Biochemist: The target is a DUF3788 domain-containing protein from Oscillospiraceae: MSDWSNTYPATAAPTPQQISQYIGTPLWPQLQQFIKDTYGLSPQLFFSRCGMAPGWNVKYKKGSRSVCNLYPERGFFTCLVAISDRDEPEARAVLAGADPYLQELFSSTQSFRGSRWLMVAVTTPAILSGLQQLLLVRTKPPKRK

The starting minibinder is: SREEELEQLKREMFAFAEEQARQGRITPESARRLKAHVEEIFEEADPESEDVREDLIASFAWEVMEMQREAAR

Structural biologist: All structures and outcomes here are computed, not measured, with each design judged at its predicted interface.

Biochemist: What do E18A and R25P do to the binder?

Structural biologist: E18 has no steady target contact, while loop residue R25 rests against target Q110. The mutant ranks lower. Proline loses that contact and may constrain the loop, although binder Q20 gains a hydrogen bond to Q110.

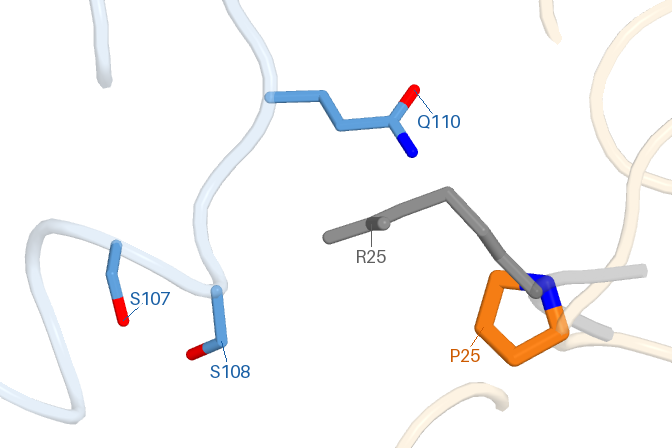
R25P near target S107, S108 and Q110, with the old side chain gray, the new one orange and target residues blue. Only one of the repeated predictions is pictured each time, with dashes for its possible hydrogen bonds; the description keeps to bonds found in a majority of the models.

Biochemist: And I57L with E66R?

Structural biologist: In helix 3, I57 packs against target F112 and W117, and E66 grazes target M52. The pair underperforms in silico. Both new residues keep those partners, so the contacts offer no clear explanation.

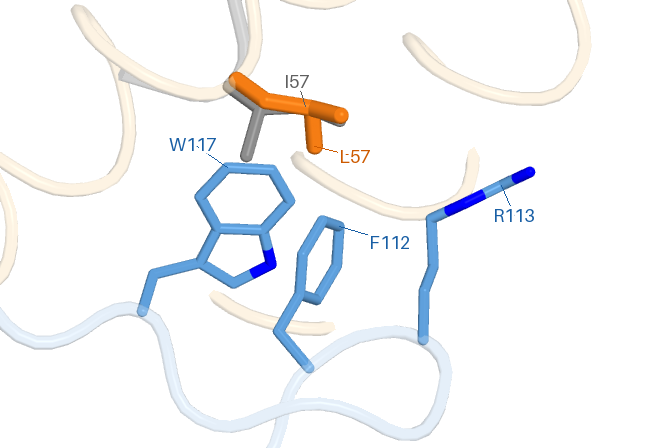
I57L beside target F112, R113 and W117.

Biochemist: What about E12Y, S49V and D51W?

Structural biologist: E12, in helix 1, lies against target F112 and forms a salt bridge with R113. In the loop, S49 makes no steady contact, while D51 touches target F46 and K59 and pairs with K61. This mutant comes out far behind in the prediction. The aromatics still pack, but cannot replace the salt bridges, a probable cost even though binder E50 picks up K61.

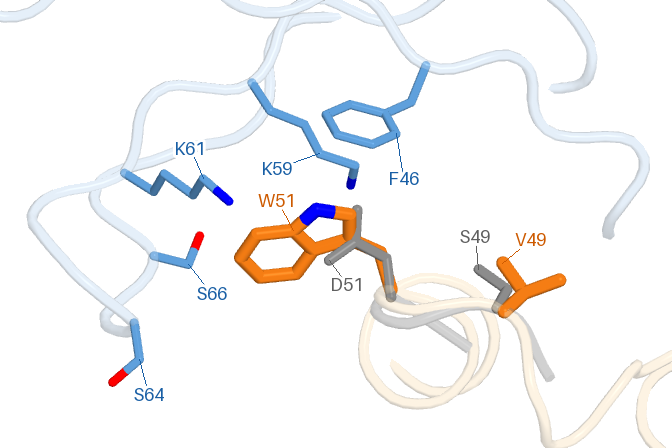
D51W and S49V with target F46, K59, K61, S64 and S66.

Biochemist: How do S59T and F60Y fare?

Structural biologist: Both sit in helix 3, where S59 hydrogen-bonds to the backbone of target G51 and F60 meets target F112. The mutant ranks far lower, with no reliable binding arrangement predicted. The added methyl or hydroxyl may fit poorly, but I cannot say which.

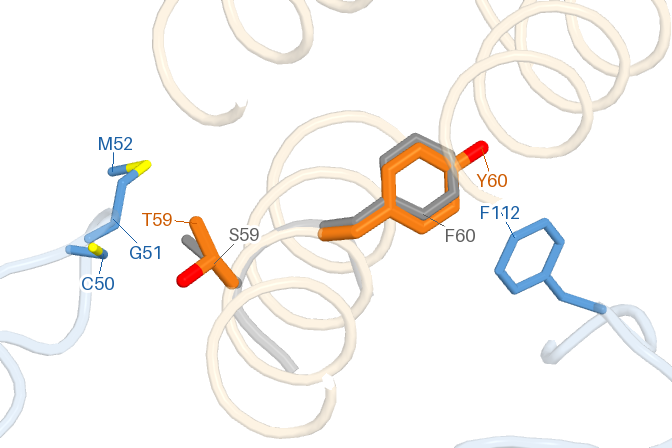
S59T and F60Y with target C50, G51, M52 and F112.

Biochemist: Suppose F60L comes with W62F?

Structural biologist: F60 contacts target F112, and W62 spreads across target M52, A53, Y71, T78 and M119. The combination ranks lower. Leucine keeps F112, but F62 retains only A53 and M119, suggesting that this patch suits the broader ring.

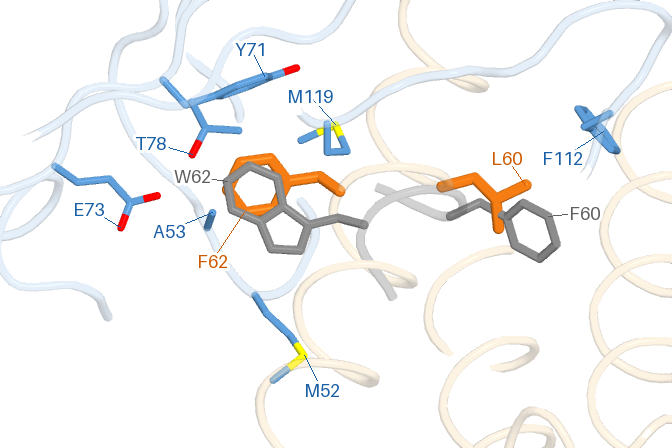
W62F and F60L among target M52, A53, Y71, T78, F112 and M119.

Biochemist: What happens with F16Y and R69L?

Structural biologist: F16, in helix 1, leans on target Q110 and F112; R69, in helix 3, brushes target Y101. The mutant underperforms badly in silico. Tyrosine adds a hydrogen bond to Q110's backbone and contact with S111, while leucine makes no steady contact. Those gains leave the drop unexplained.

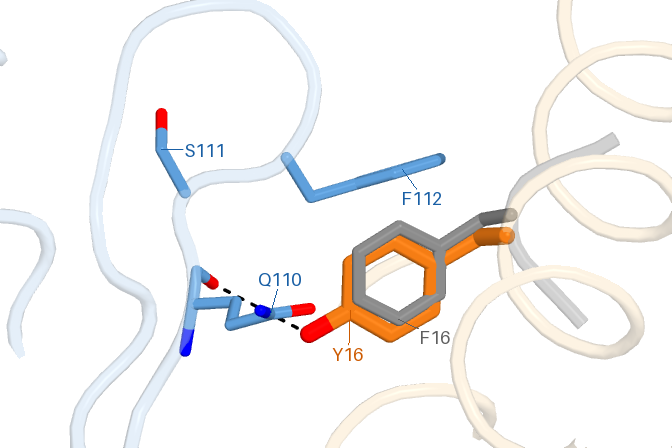
F16Y beside target Q110, S111 and F112.

Biochemist: And L9Y with R25H?

Structural biologist: L9, in helix 1, sits against target F112 and R113, and R25 against target Q110. These changes come out well behind in the prediction. Histidine keeps Q110, while tyrosine keeps only R113 and may be too bulky here.

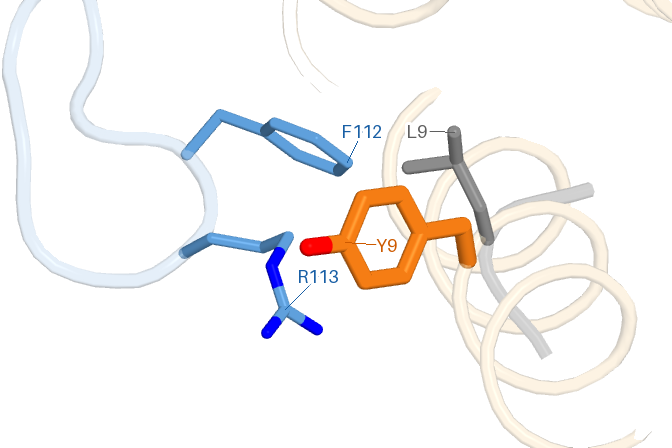
L9Y beside target F112 and R113.

Biochemist: What if F60Y accompanies W62F?

Structural biologist: Again, F60 meets target F112 and W62 covers the patch around target Y71. The mutant ranks far lower. Y60 still reaches F112, and F62 loses T78. The drop exceeds that with F60L and W62F, so position 60 seems to tolerate leucine better than tyrosine, perhaps because the hydroxyl is costly to bury.

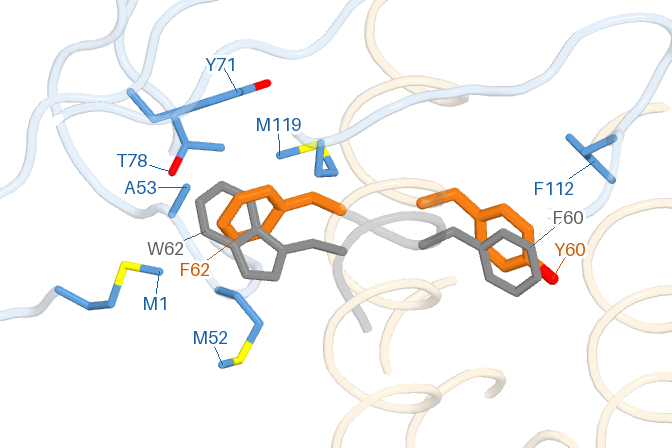
W62F and F60Y among target M52, A53, Y71, T78, F112 and M119.

Biochemist: How about E54A and S59E?

Structural biologist: E54, in helix 3, forms a salt bridge with target K59 and hydrogen bonds with S66 and N69; S59 bonds to target G51. The ranking is about unchanged. Alanine loses its partners, but E59 bonds to target S48 and packs against C50, and binder D51 pairs with K59, possibly compensating. Neither change is kept.

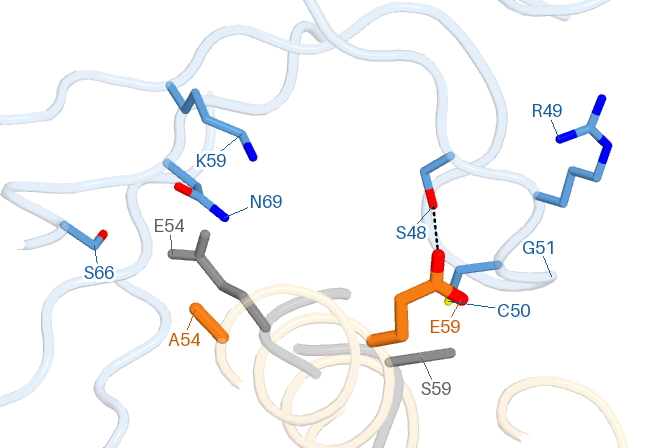
S59E and E54A with target S48, C50, G51, K59, S66 and N69.

Biochemist: What do E12L and F16R do?

Structural biologist: E12 touches target F112 and pairs with R113, while F16 touches target Q110 and F112. The mutant falls far behind in the prediction. Leucine loses F112 and the salt bridge; arginine keeps F112 and bonds to the backbone of target S111. Removing an acid and adding a base near R113 is plausibly unfavorable.

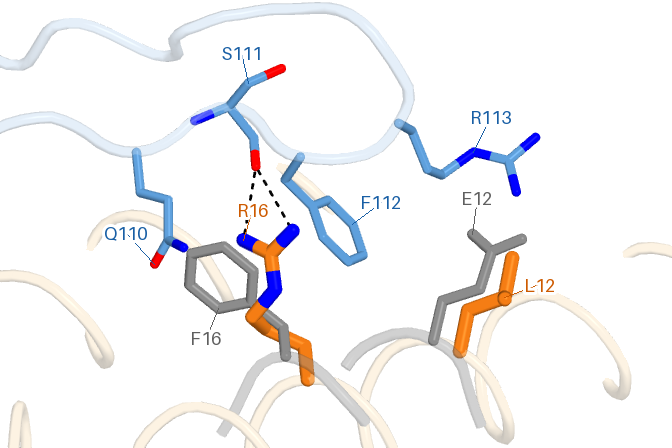
F16R and E12L beside target Q110, S111, F112 and R113.

Biochemist: And L9A with F60L?

Structural biologist: Both original residues contact target F112, and L9 also reaches R113. The pair ranks much lower, and the prediction finds no dependable placement. Shrinking both probably leaves too little nonpolar surface around F112.

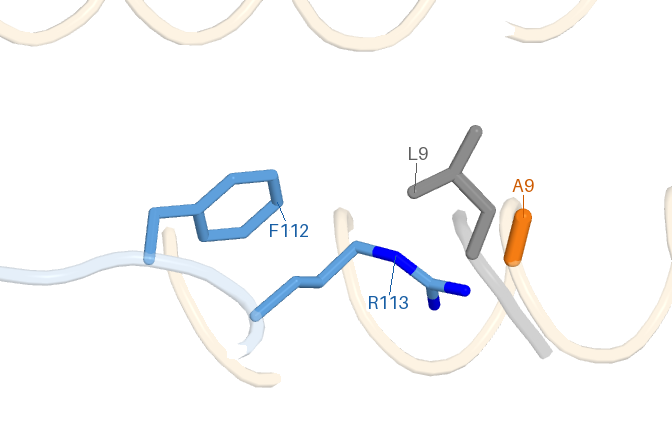
L9A beside target F112 and R113.

Biochemist: What about L9Y, E44F and S59Q?

Structural biologist: L9 contacts target F112 and R113, E44 in helix 2 skims target R49 through G51, and S59 bonds to G51. The mutant underperforms in silico. Tyrosine again misses F112, F44 finds no steady partner, and glutamine trades the hydrogen bond for packing against target C50. Any of these could contribute.

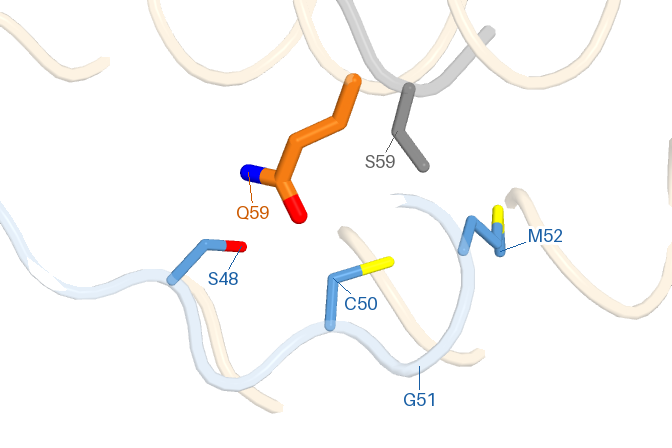
S59Q near target S48, C50, G51 and M52.

Biochemist: How do E54Y and R73Q compare?

Structural biologist: E54 makes polar contacts with target K59, S66 and N69; R73, at the binder's end, has no steady partner. This mutant comes out ahead in the prediction and becomes the working design. Y54 packs against target S66, N69, L80 and W117, while binder D51 and E50 pair with target K59 and K61. The ring probably fills this partly nonpolar site better, though Q73, still without contacts, could contribute.

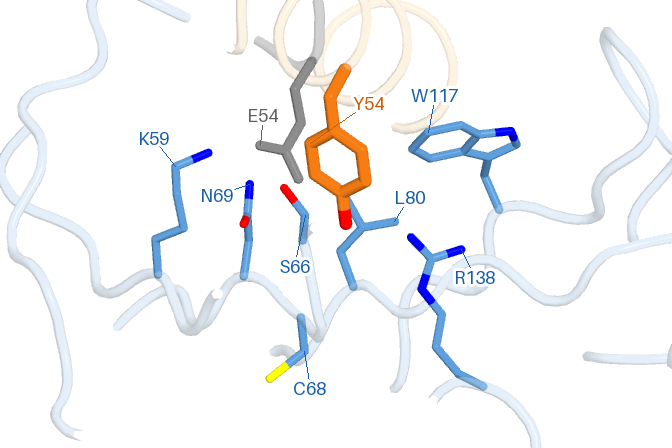
E54Y among target K59, S66, N69, L80 and W117.

Biochemist: On that background, what about L9A, E12K and D55A?

Structural biologist: L9 and E12 touch target F112 and R113, with E12 pairing with R113; D55, in helix 3, pairs with target K59. The mutant ranks far lower and has no trustworthy predicted arrangement. Lost packing, lost charge pairing and a lysine facing R113 are all plausible causes.

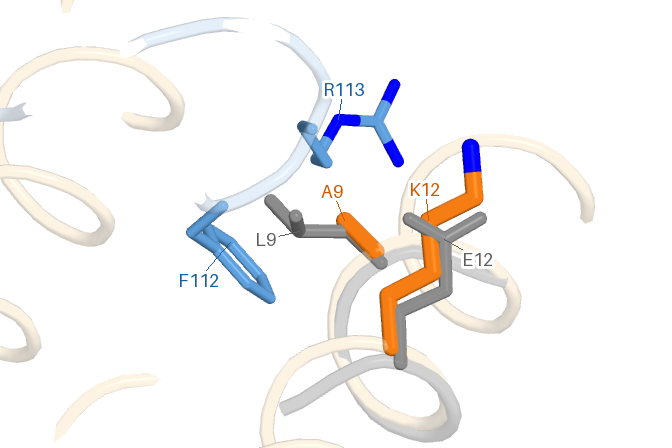
E12K and L9A near target F112 and R113, with the mutant laid onto the earlier design's pose.

Biochemist: And Y54S with M65I?

Structural biologist: Y54 lies against target S66, N69, L80 and W117, and M65, in helix 3, against target M119. The pair underperforms heavily in silico. Isoleucine keeps M119, but serine merely grazes target K59 and N69, so losing the ring's packing is the likelier cause.

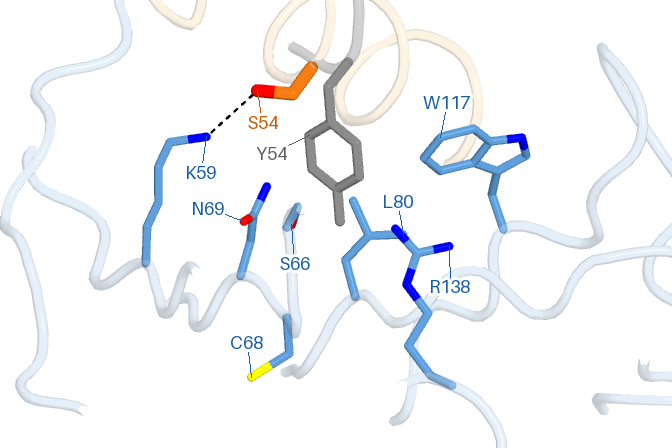
Y54S among target K59, S66, N69, L80 and W117.

Biochemist: What comes of L9I, Q23M and E50K?

Structural biologist: L9 contacts target F112 and R113, Q23 in helix 1 brushes target Q110, and loop residue E50 pairs with target K61. The prediction puts this mutant about level, and it is not kept. I9 retains only R113, and M23 and K50 have no steady contacts. Binder R25 gains a hydrogen bond to Q110 and H37 meets target G51, perhaps offsetting the losses.

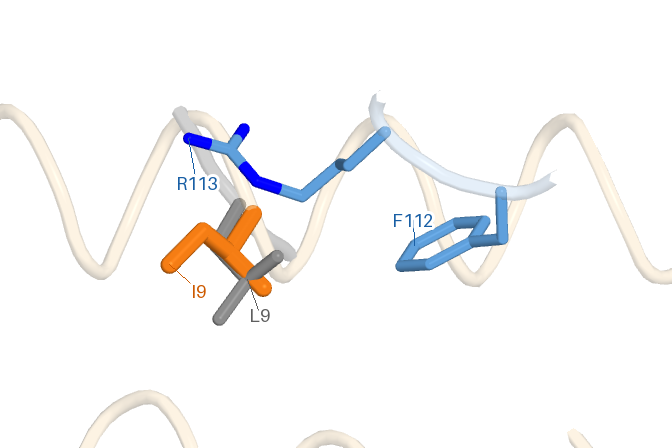
L9I beside target F112 and R113.

Biochemist: How about E12D and M65H?

Structural biologist: E12 touches target F112 and pairs with R113, and M65 touches target M119. The mutant outperforms the working design in silico and replaces it. Aspartate preserves the packing and salt bridge, and histidine keeps M119. With the same partners, the contacts don't explain the gain.

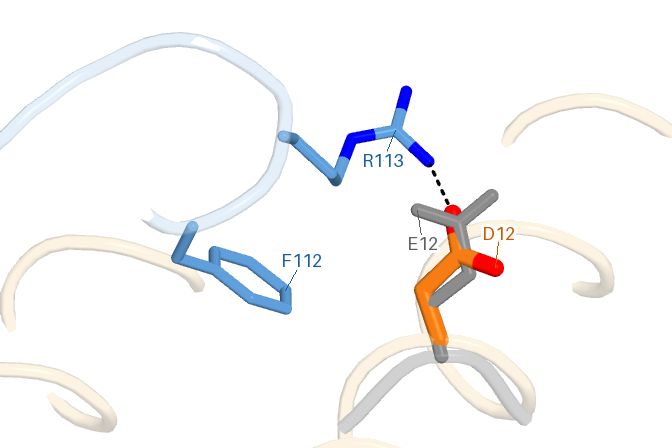
E12D beside target F112 and R113.

Biochemist: And E43R, E63M and E66L?

Structural biologist: E43, in helix 2, has no steady contact, while E63 and E66, in helix 3, lie against target M52. The mutant ranks higher, and all three changes carry forward. M63 packs against target C50 and M52, L66 against M52, and R43 remains free. Binder H37 also reaches M52, and E40 bonds to the backbone of target G51. Nonpolar side chains probably suit this sulfur-containing loop better than acids do.

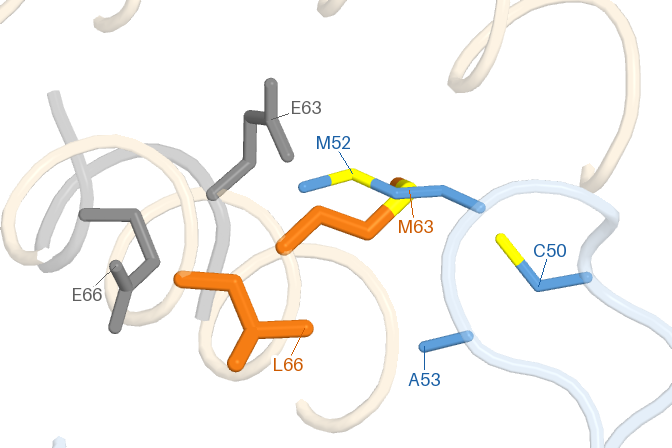
E63M and E66L beside target C50, M52 and A53.

Biochemist: What do F16Q and E50N do?

Structural biologist: F16 rests on target Q110 and F112, and E50 now only skims target S64. The ranking holds roughly steady, so the working design stays. Q16 keeps F112 and N50 still skims S64, although binder Q20 loses Q110 and F60 loses F112. An aromatic at 16 appears dispensable in this background.

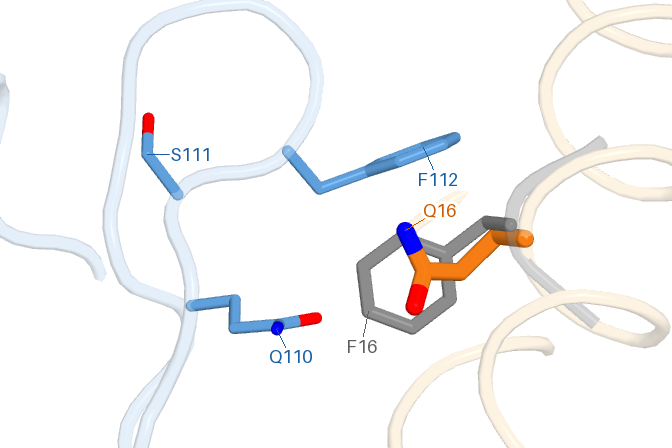
F16Q beside target Q110, S111 and F112.

Biochemist: Which design is best overall?

Structural biologist: The one carrying E12D, E43R, E54Y, E63M, M65H, E66L and R73Q, which ranks far above the start and has a confidently predicted interface: SREEELEQLKRDMFAFAEEQARQGRITPESARRLKAHVEEIFREADPESEDVRYDLIASFAWMVHLMQREAAQ

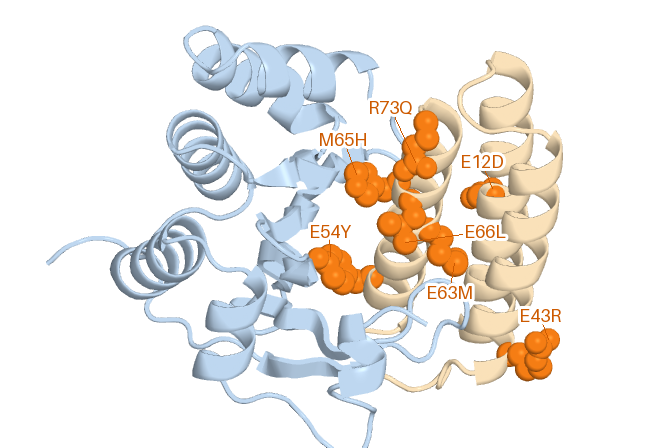
The final complex, with the target pale blue, the binder pale orange and side chains that differ from the start as orange spheres.

Biochemist: So what does this target want from a binder?

Structural biologist: The predictions favor nonpolar packing around target F112, supplied by binder L9, M13, F16, I57 and F60, although mutants with isoleucine at 9 or glutamine at 16 hold level. They favor tyrosine at binder 54 against target N69 and W117, tryptophan at 62 across target Y71, T78 and M119, and methionine and leucine at 63 and 66 against target M52. Histidine at binder 65 is accommodated beside M119. Acids at binder 12, 51 and 55 complement target R113, K61 and K59.

They argue against removing those acids, putting alanine or tyrosine at binder 9, adding a hydroxyl at 60, shrinking W62 or cutting Y54 back to serine. Since every mutant combines changes, these single-position preferences remain inferences.